Designing a minibinder against an archaeal aspartyl protease

A proline, unusually placed within a strand, marks the binding site on this aspartyl protease from a Candidatus Bathyarchaeota archaeon. The site also includes a helix bearing valine and isoleucine, along with several glutamates and arginines.

Target sequence: MGHIWVNVKLLNPKTGGEIETKALIDTGATYTVVPVEIARKLGLENLGFVDVKTASGSERLWESEVRIRMFDRERSSPILVSEKIDVLLIGVVTLEILRLKVDPTTGIVEELPLLLYTVYIRG

Starting minibinder, 82 residues: SEQERQLRAFLREMRRIFRRYRRELSQKSTNKEYRKVFWYYQVEVVATRRRFVKNLTEEEQRGYNEIFDYFLDEFSEAVDNA

Folding the sequences together gives this model.
């Protein structure tokens, strides 16, 4: 599988922290995983812990959130913070939140259209 | 039509999720707690949209995307103002 690298901006409005970095798109991962050094530089808050299972055992990651900007789209996203990676991994939840689509065979990242009008709620 | 019925079903589900998480938010008192509620809300609405649009074309997804964006942005604002 080809590796898809994208430029992203991570922002924490509460601290004013901003970091521009390259991230690896991982469509096999549910959650975006942020290296702990980046999370600390941004001042991201630890919201709790989750244990994940890997081939090598168990790893405890912390839950956090960060504003993520890529391809001129910017939203807050849930993330996990890991002490065991040094590269930002973008998972499916973040891609869906930003409404970005990845073609897994070509590695092309496509932007889905944004709509300009208000959604009616009639029930 | 079946298409209209499915879109209304998605709208109802998103409204149900929104109201449930608004209730959870009202039971909290710290910013950390508010952000944790938002963390799980985002995951749930993403999962819900994926279930409804699984086999739909990009064109067929437009109404779902509008509803999704609305509820995501509305809850984000609610958390910011909590």
């Amino acid at each position: 599988m080809g590796h898809i690298w994208v430029n992203v901006k991570l922002l924490n409005p509460k601290t004013g922290g901003e970091i521009e970095t390259k991230a690896l798109i991982d469509t096999g991962a549910t959650y975006t995983v942020v290296p702990v050094e980046i999370a600390r530089k941004l001042g991201l808050e630890n919201l709790g812990f989750v244990d994940v299972k890997t081939a090598s055992g168990s790893e405890r990651l912390w839950e956090s959130e960060v504003r993520i900007r890529m391809f001129d789209r910017e939203r807050s996203s849930p993330i996990l913070v890991s002490e065991k990676i040094d590269v930002l991994l973008i998972g499916v939840v973040t891609l869906e939140i930003l409404r970005l689509k990845v073609d897994p065979t070509t590695g092309i990242v496509e932007e889905l259209p944004l709509l300009l009008y208000t959604v009616y709620i009639r029930g | 039509s079946e298409q209209e019925r499915q879109l209304r079903a998605f709208l109802r589900e998103m409204r149900r999720i929104f109201r449930r998480y608004r209730r959870e938010l009202s039971q909290k008192s710290t910013n950390k707690e508010y952000r944790k509620v938002f963390w799980y809300y985002q995951v749930e609405v993403v999962a819900t949209r994926r279930r409804f649009v699984k086999n739909l074309t990009e064109e067929e997804q437009r109404g779902y995307n509008e509803i999704f964006d609305y509820f995501l942005d509305e809850f984000s604002e609610a958390v910011d103002n909590a």

At the start, the binder's second helix lies across that proline, target Pro78, while its third helix meets target Arg75, Ile97 and Arg99. All structures and changes in binding here come from computation, not measurement. Each round makes substitutions in the baseline, meaning the best design so far.

1. What happens when R50I in helix 2 is combined with F71E and L72F in helix 3? Prediction: The variant is expected to be a weaker binder, so the baseline stays. Binder Arg50 forms a salt bridge with target Glu96 and rests against Val92, whereas isoleucine keeps only an uncharged contact with Glu96. Binder Phe72 merely grazes target Arg75, where leucine sits snugly, and position 71 has no steady contact either way. The lost salt bridge is a plausible cause, but no substitution is isolated.

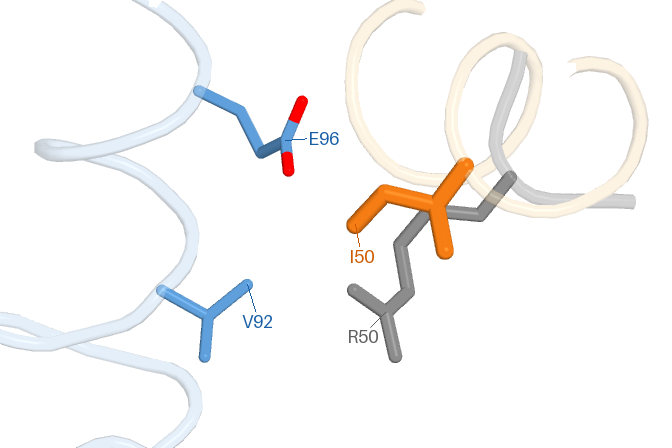
R50I beside target Val92 and Glu96, with the old side chain in gray, the new one in orange and target residues in blue. Here and below, any dashes link polar atoms that lie close in one sampled model; the description keeps to bonds found in a majority of the models.

2. How do S26A, W39F and R62A, one in each helix, affect binding? Prediction: Affinity is expected to stay about the same, and none is kept. Binder Phe39 retains tryptophan's contacts with target Tyr31, Glu63, Ser64 and Pro78, but gives up Leu80 and the hydrogen bonds to the Ser64 and Ile79 backbone. Binder Ser26 and Arg62 have little or no contact to lose. A smaller aromatic ring appears sufficient at position 39.

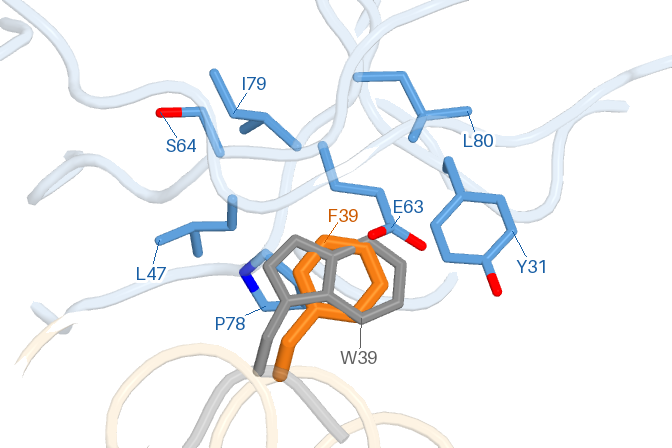
W39F among target Tyr31, Leu47, Glu63, Ser64, Pro78, Ile79 and Leu80.

3. What does adding a hydroxyl through F38Y in helix 2 do? Prediction: Binding is predicted to be essentially unchanged, and the baseline stands. Either ring only brushes target Glu65 and Ser76, so the hydroxyl seems to find no steady partner.

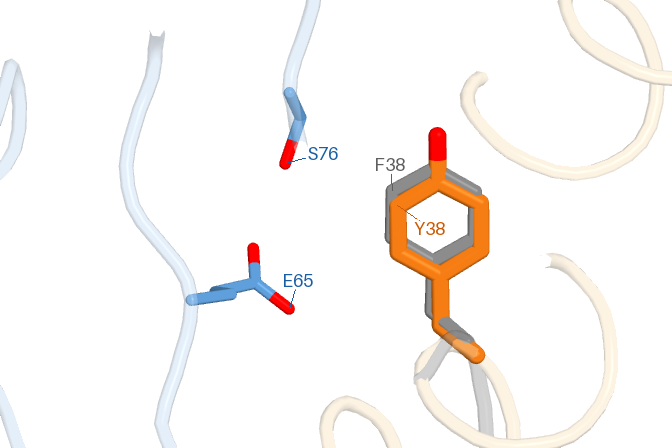
F38Y near target Glu65 and Ser76.

4. Does shortening a helix 3 side chain with E66A matter? Prediction: The variant is expected to bind about equally well and is not adopted. Binder Glu66 leans on target Leu115 and Val119, while alanine makes no lasting contact. A charged side chain probably gains little from those hydrophobic neighbours.

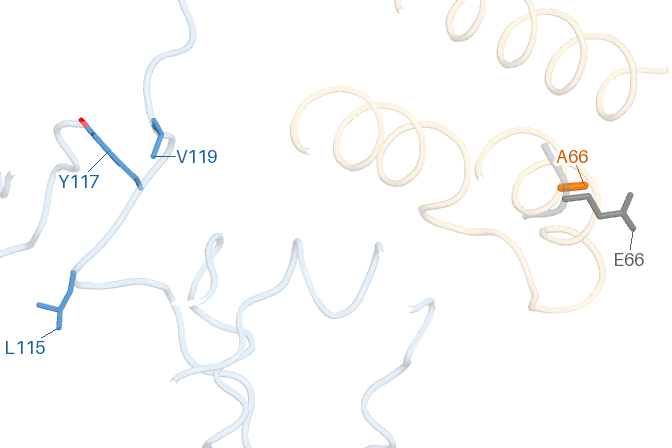
E66A with target Leu115, Tyr117 and Val119.

5. How does the design respond to V46I in helix 2? Prediction: The substitution is expected to reduce affinity, so valine stays. Binder Val46 sits against target Val93, Glu96 and Ile97, and isoleucine loses Glu96. Along the same helix, binder Lys32, Arg35 and Val43 lose their packing with target Glu45, Glu65 and Pro78, respectively. The extra bulk may disturb how the helix is seated.

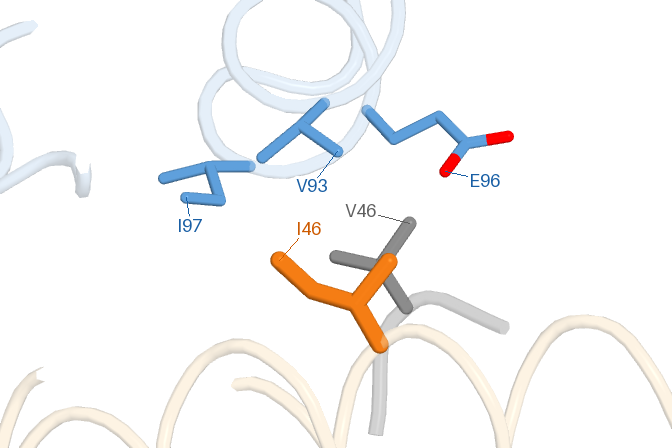
V46I facing target Val93, Glu96 and Ile97.

6. What follows from Y40H, also in helix 2? Prediction: Little change in affinity is expected, and the baseline remains. Binder Tyr40 hydrogen-bonds to target Glu63, which the shorter histidine scarcely reaches. That bond appears dispensable, perhaps because water can satisfy the glutamate instead.

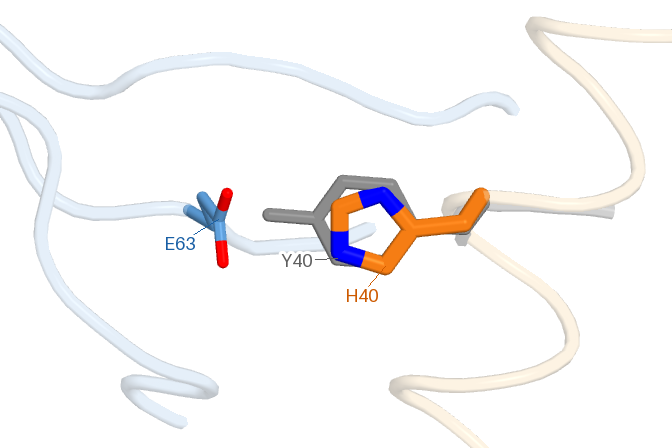
Y40H next to target Glu63.

7. What is the effect of R35V and W39K in helix 2 together with D69W in helix 3? Prediction: The combination is predicted to impair binding severely and is dropped. In the baseline, binder Arg35 pairs with target Glu65, binder Trp39 covers the surface around target Pro78, and binder Asp69 pairs with target Arg75 and Arg99. The variant cannot be placed reliably on the target, so its contacts are unknown. Removing complementary charges and an aromatic anchor together probably costs too much, though the blame cannot be divided.

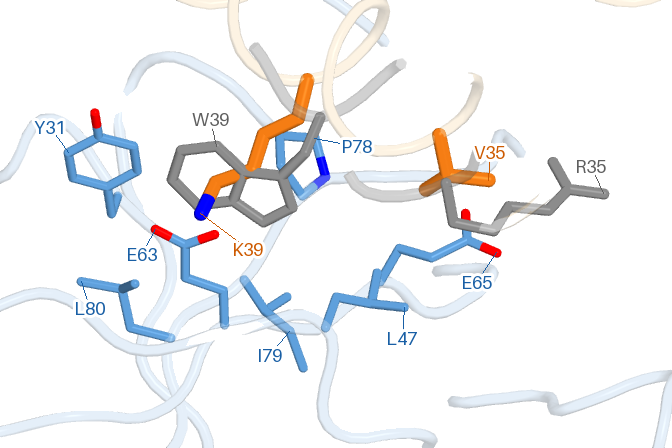
W39K and R35V with target residues including Tyr31, Leu47, Glu65 and Pro78.

8. Does removing a charge with E58Q in helix 3 alter binding? Prediction: The expected affinity is much the same, and glutamate stays. Binder Glu58 skims target Leu112, and glutamine skims target Lys101 instead. Neither seems engaged enough to matter in this baseline.

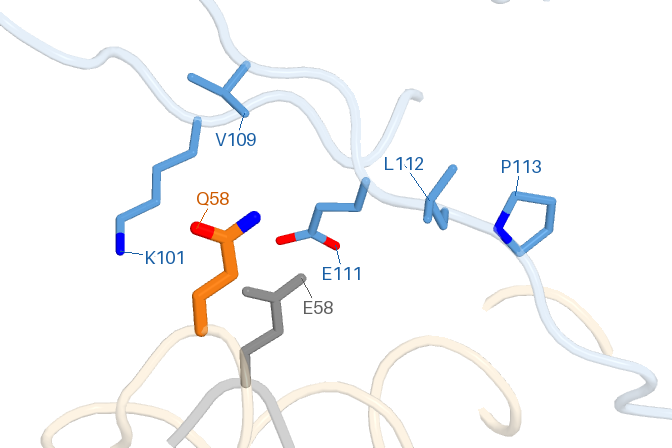
E58Q near target Lys101, Val109, Glu111, Leu112 and Pro113.

9. What happens when helix 2 takes F38H, W39F and Q42L together? Prediction: The variant is expected to be a stronger binder and becomes the baseline. Binder His38 hydrogen-bonds to target Glu65, which phenylalanine only brushes. Binder Phe39 and Leu42 give up hydrogen bonds to the target backbone but stay against target Pro78, with leucine also meeting Ile97. Elsewhere, binder Arg62 gains target Pro113 and Leu114, while binder Arg49 loses its salt bridge to target Glu96. The new hydrogen bond and a better hydrophobic match at position 42 may both help, but neither is tested alone.

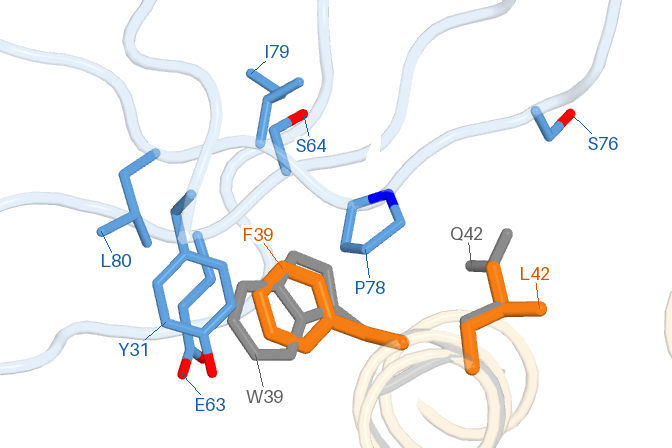
W39F and Q42L with target residues including Tyr31, Glu63, Ser76 and Pro78.

10. How does L72R in helix 3 fare? Prediction: It is expected to reduce affinity sharply and is discarded. Binder Leu72 lies against target Arg75 and Ile97. Arginine adds a hydrogen bond to the Ile97 backbone but brings its positive charge close to Arg75, and binder Val46 loses contact with target Ile97. Repulsion and lost hydrophobic packing probably outweigh the new bond.

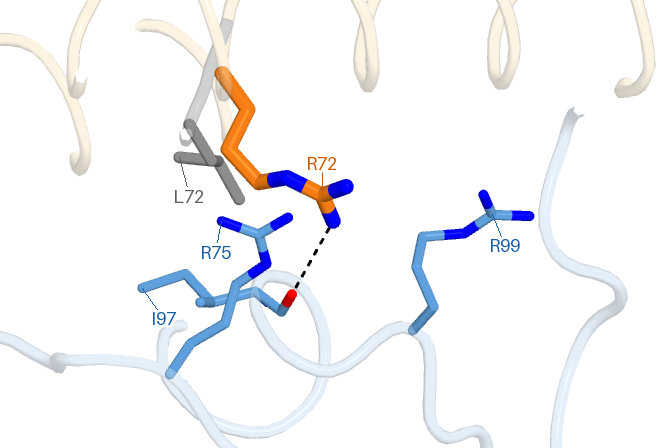
L72R beside target Arg75, Ile97 and Arg99.

11. What about L72K at the same position? Prediction: This variant is expected to be a much weaker binder, so leucine stays. Lysine holds neither target Arg75 nor Ile97, the binder shifts, and its His38 loses the hydrogen bond to target Glu65. Together with round 10, this suggests that a positive side chain is a poor replacement for leucine beside a target arginine.

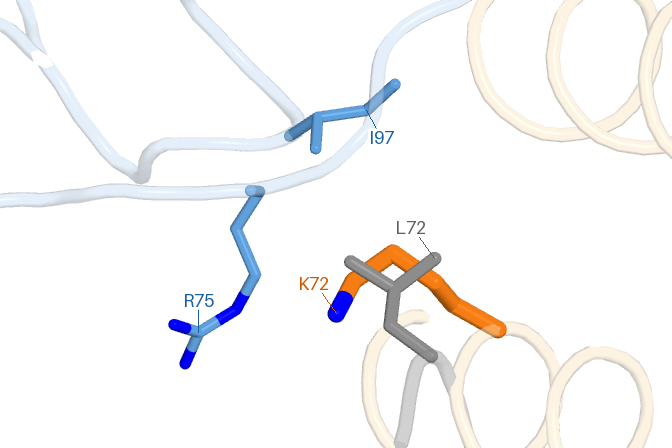
L72K beside target Arg75 and Ile97.

12. What does E66G do in helix 3? Prediction: It is predicted to improve binding and joins the baseline. Glutamate's contact with target Leu115 gives way to glancing contacts with Leu114, Leu115 and Tyr117. Binder Leu11 and Arg15 now engage target Tyr117, through packing and a hydrogen bond respectively, and binder Asn65 reaches target Leu114. Removing the side chain may let this target segment settle closer. Alanine is neutral in round 4, so either its methyl group or the different baseline may matter.

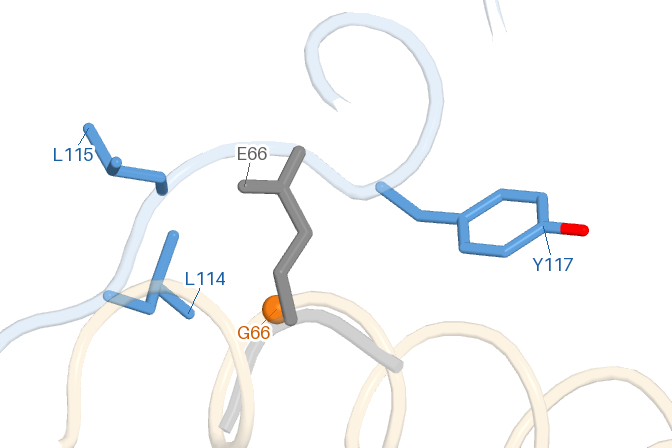
E66G with target Leu114, Leu115 and Tyr117.

13. How does V43L in helix 2 change the picture? Prediction: It is expected to enhance affinity and is carried forward. Valine touches target Tyr31 and Pro78, whereas leucine keeps only Pro78, so the local contacts do not explain the gain. Further away, binder Asn31 picks up target Lys14 and a hydrogen bond to Glu45, although the helix 1 contacts with target Tyr117 and the bond from binder Tyr40 to target Glu63 disappear. A subtle reseating of the binder may be responsible.

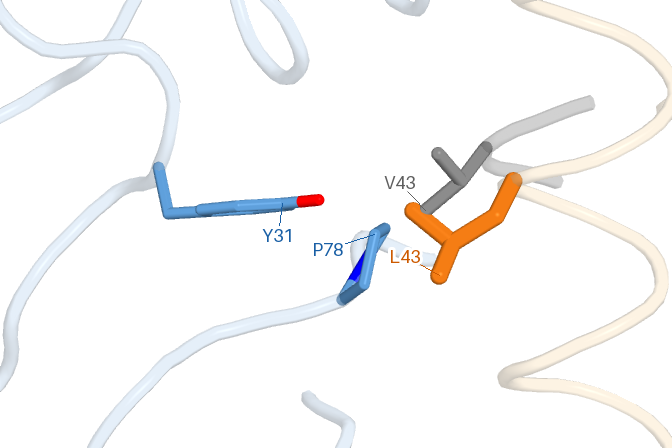
V43L near target Tyr31 and Pro78.

14. What results from the neighbouring substitution L42F? Prediction: It is predicted to impair binding greatly, and the baseline holds. Phenylalanine keeps leucine's contacts with target Ser76, Ser77, Pro78 and Ile97 and adds Glu65. However, binder Asn31, Leu43 and Arg50 lose their packing with target Lys14, Pro78 and Glu96, respectively. The ring may act as a wedge, gaining contact at the expense of the rest of the helix.

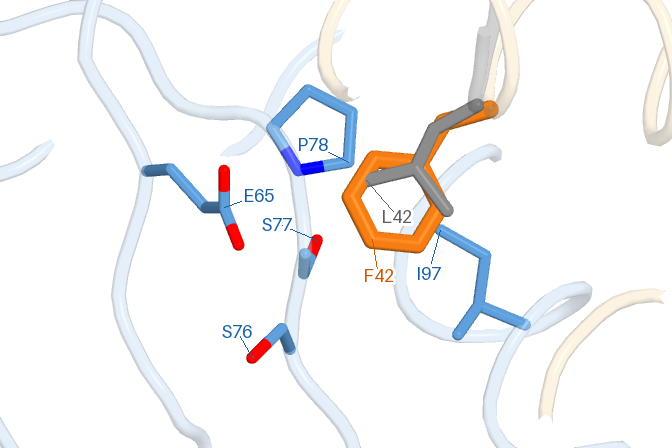
L42F among target Glu65, Ser76, Ser77, Pro78 and Ile97.

15. Does F71Q in helix 3 make a difference? Prediction: Binding is predicted to be comparable, and the substitution is not retained. Neither side chain makes steady contact with the target, which probably explains the tolerance despite some rearranged contacts elsewhere.

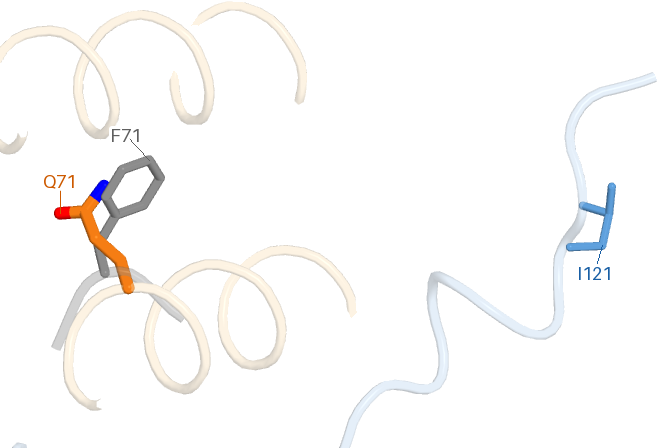
F71Q with target Ile121.

16. What comes of L43F in helix 2 with D69T and Y70R in helix 3? Prediction: The set is expected to reduce affinity substantially and is rejected. Binder Phe43 adds target Tyr31 and Val93 to its Pro78 contact. Binder Thr69 hydrogen-bonds to target Arg99 but lacks aspartate's salt bridges to Arg75 and Arg99, and binder Arg70 only grazes target Tyr117, where tyrosine rests. Binder Asn31 also loses its contacts. The missing negative charge is a likely contributor, consistent with round 7, though neither round isolates it.

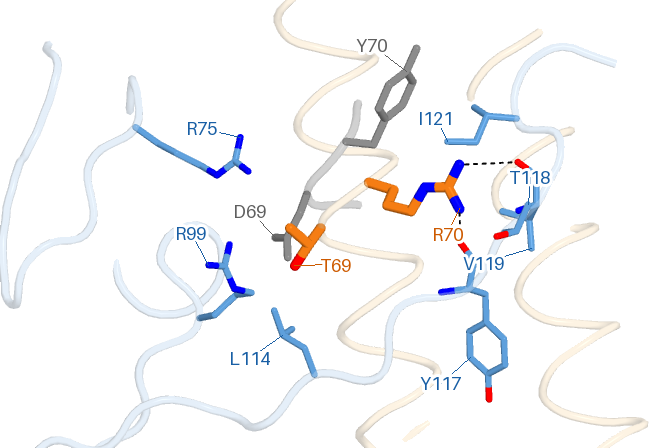
D69T and Y70R with target residues including Arg75, Arg99, Leu114 and Tyr117.

The best design overall is the baseline from round 13, carrying F38H, W39F, Q42L, V43L and E66G. It is expected to be a much stronger binder than the starting design, and its interface is modelled with confidence.

Final sequence: SEQERQLRAFLREMRRIFRRYRRELSQKSTNKEYRKVHFYYLLEVVATRRRFVKNLTEEEQRGYNGIFDYFLDEFSEAVDNA

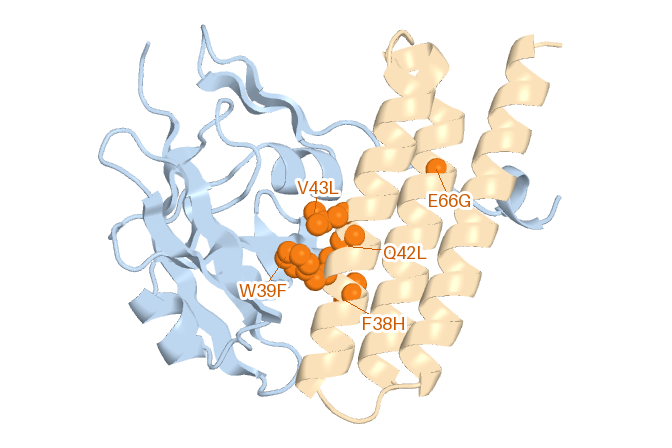
The whole final complex, with the target in pale blue, the binder in pale orange and side chains that differ from the start as orange spheres.

Against this target, the predictions favor a closely sized hydrophobic face on binder helix 2, covering target Pro78 and Ile97. That means an aromatic ring at position 39, leucines at 42 and 43, and valine at 46. Polar partners flank this face, with binder Arg35 and His38 meeting target Glu65 and binder Arg50 meeting target Glu96. On helix 3, they favor glycine at 66, leucine at 72 and the retained aspartates at 69 and 73 opposite the target's Arg75 and Arg99 patch. Support for these charge pairs comes from modelled contacts and combined substitutions only.

The predictions argue against extra bulk in the form of phenylalanine at binder position 42 or isoleucine at 46, against a positive charge at 72, and against stripping away the aromatic anchor and salt bridges together.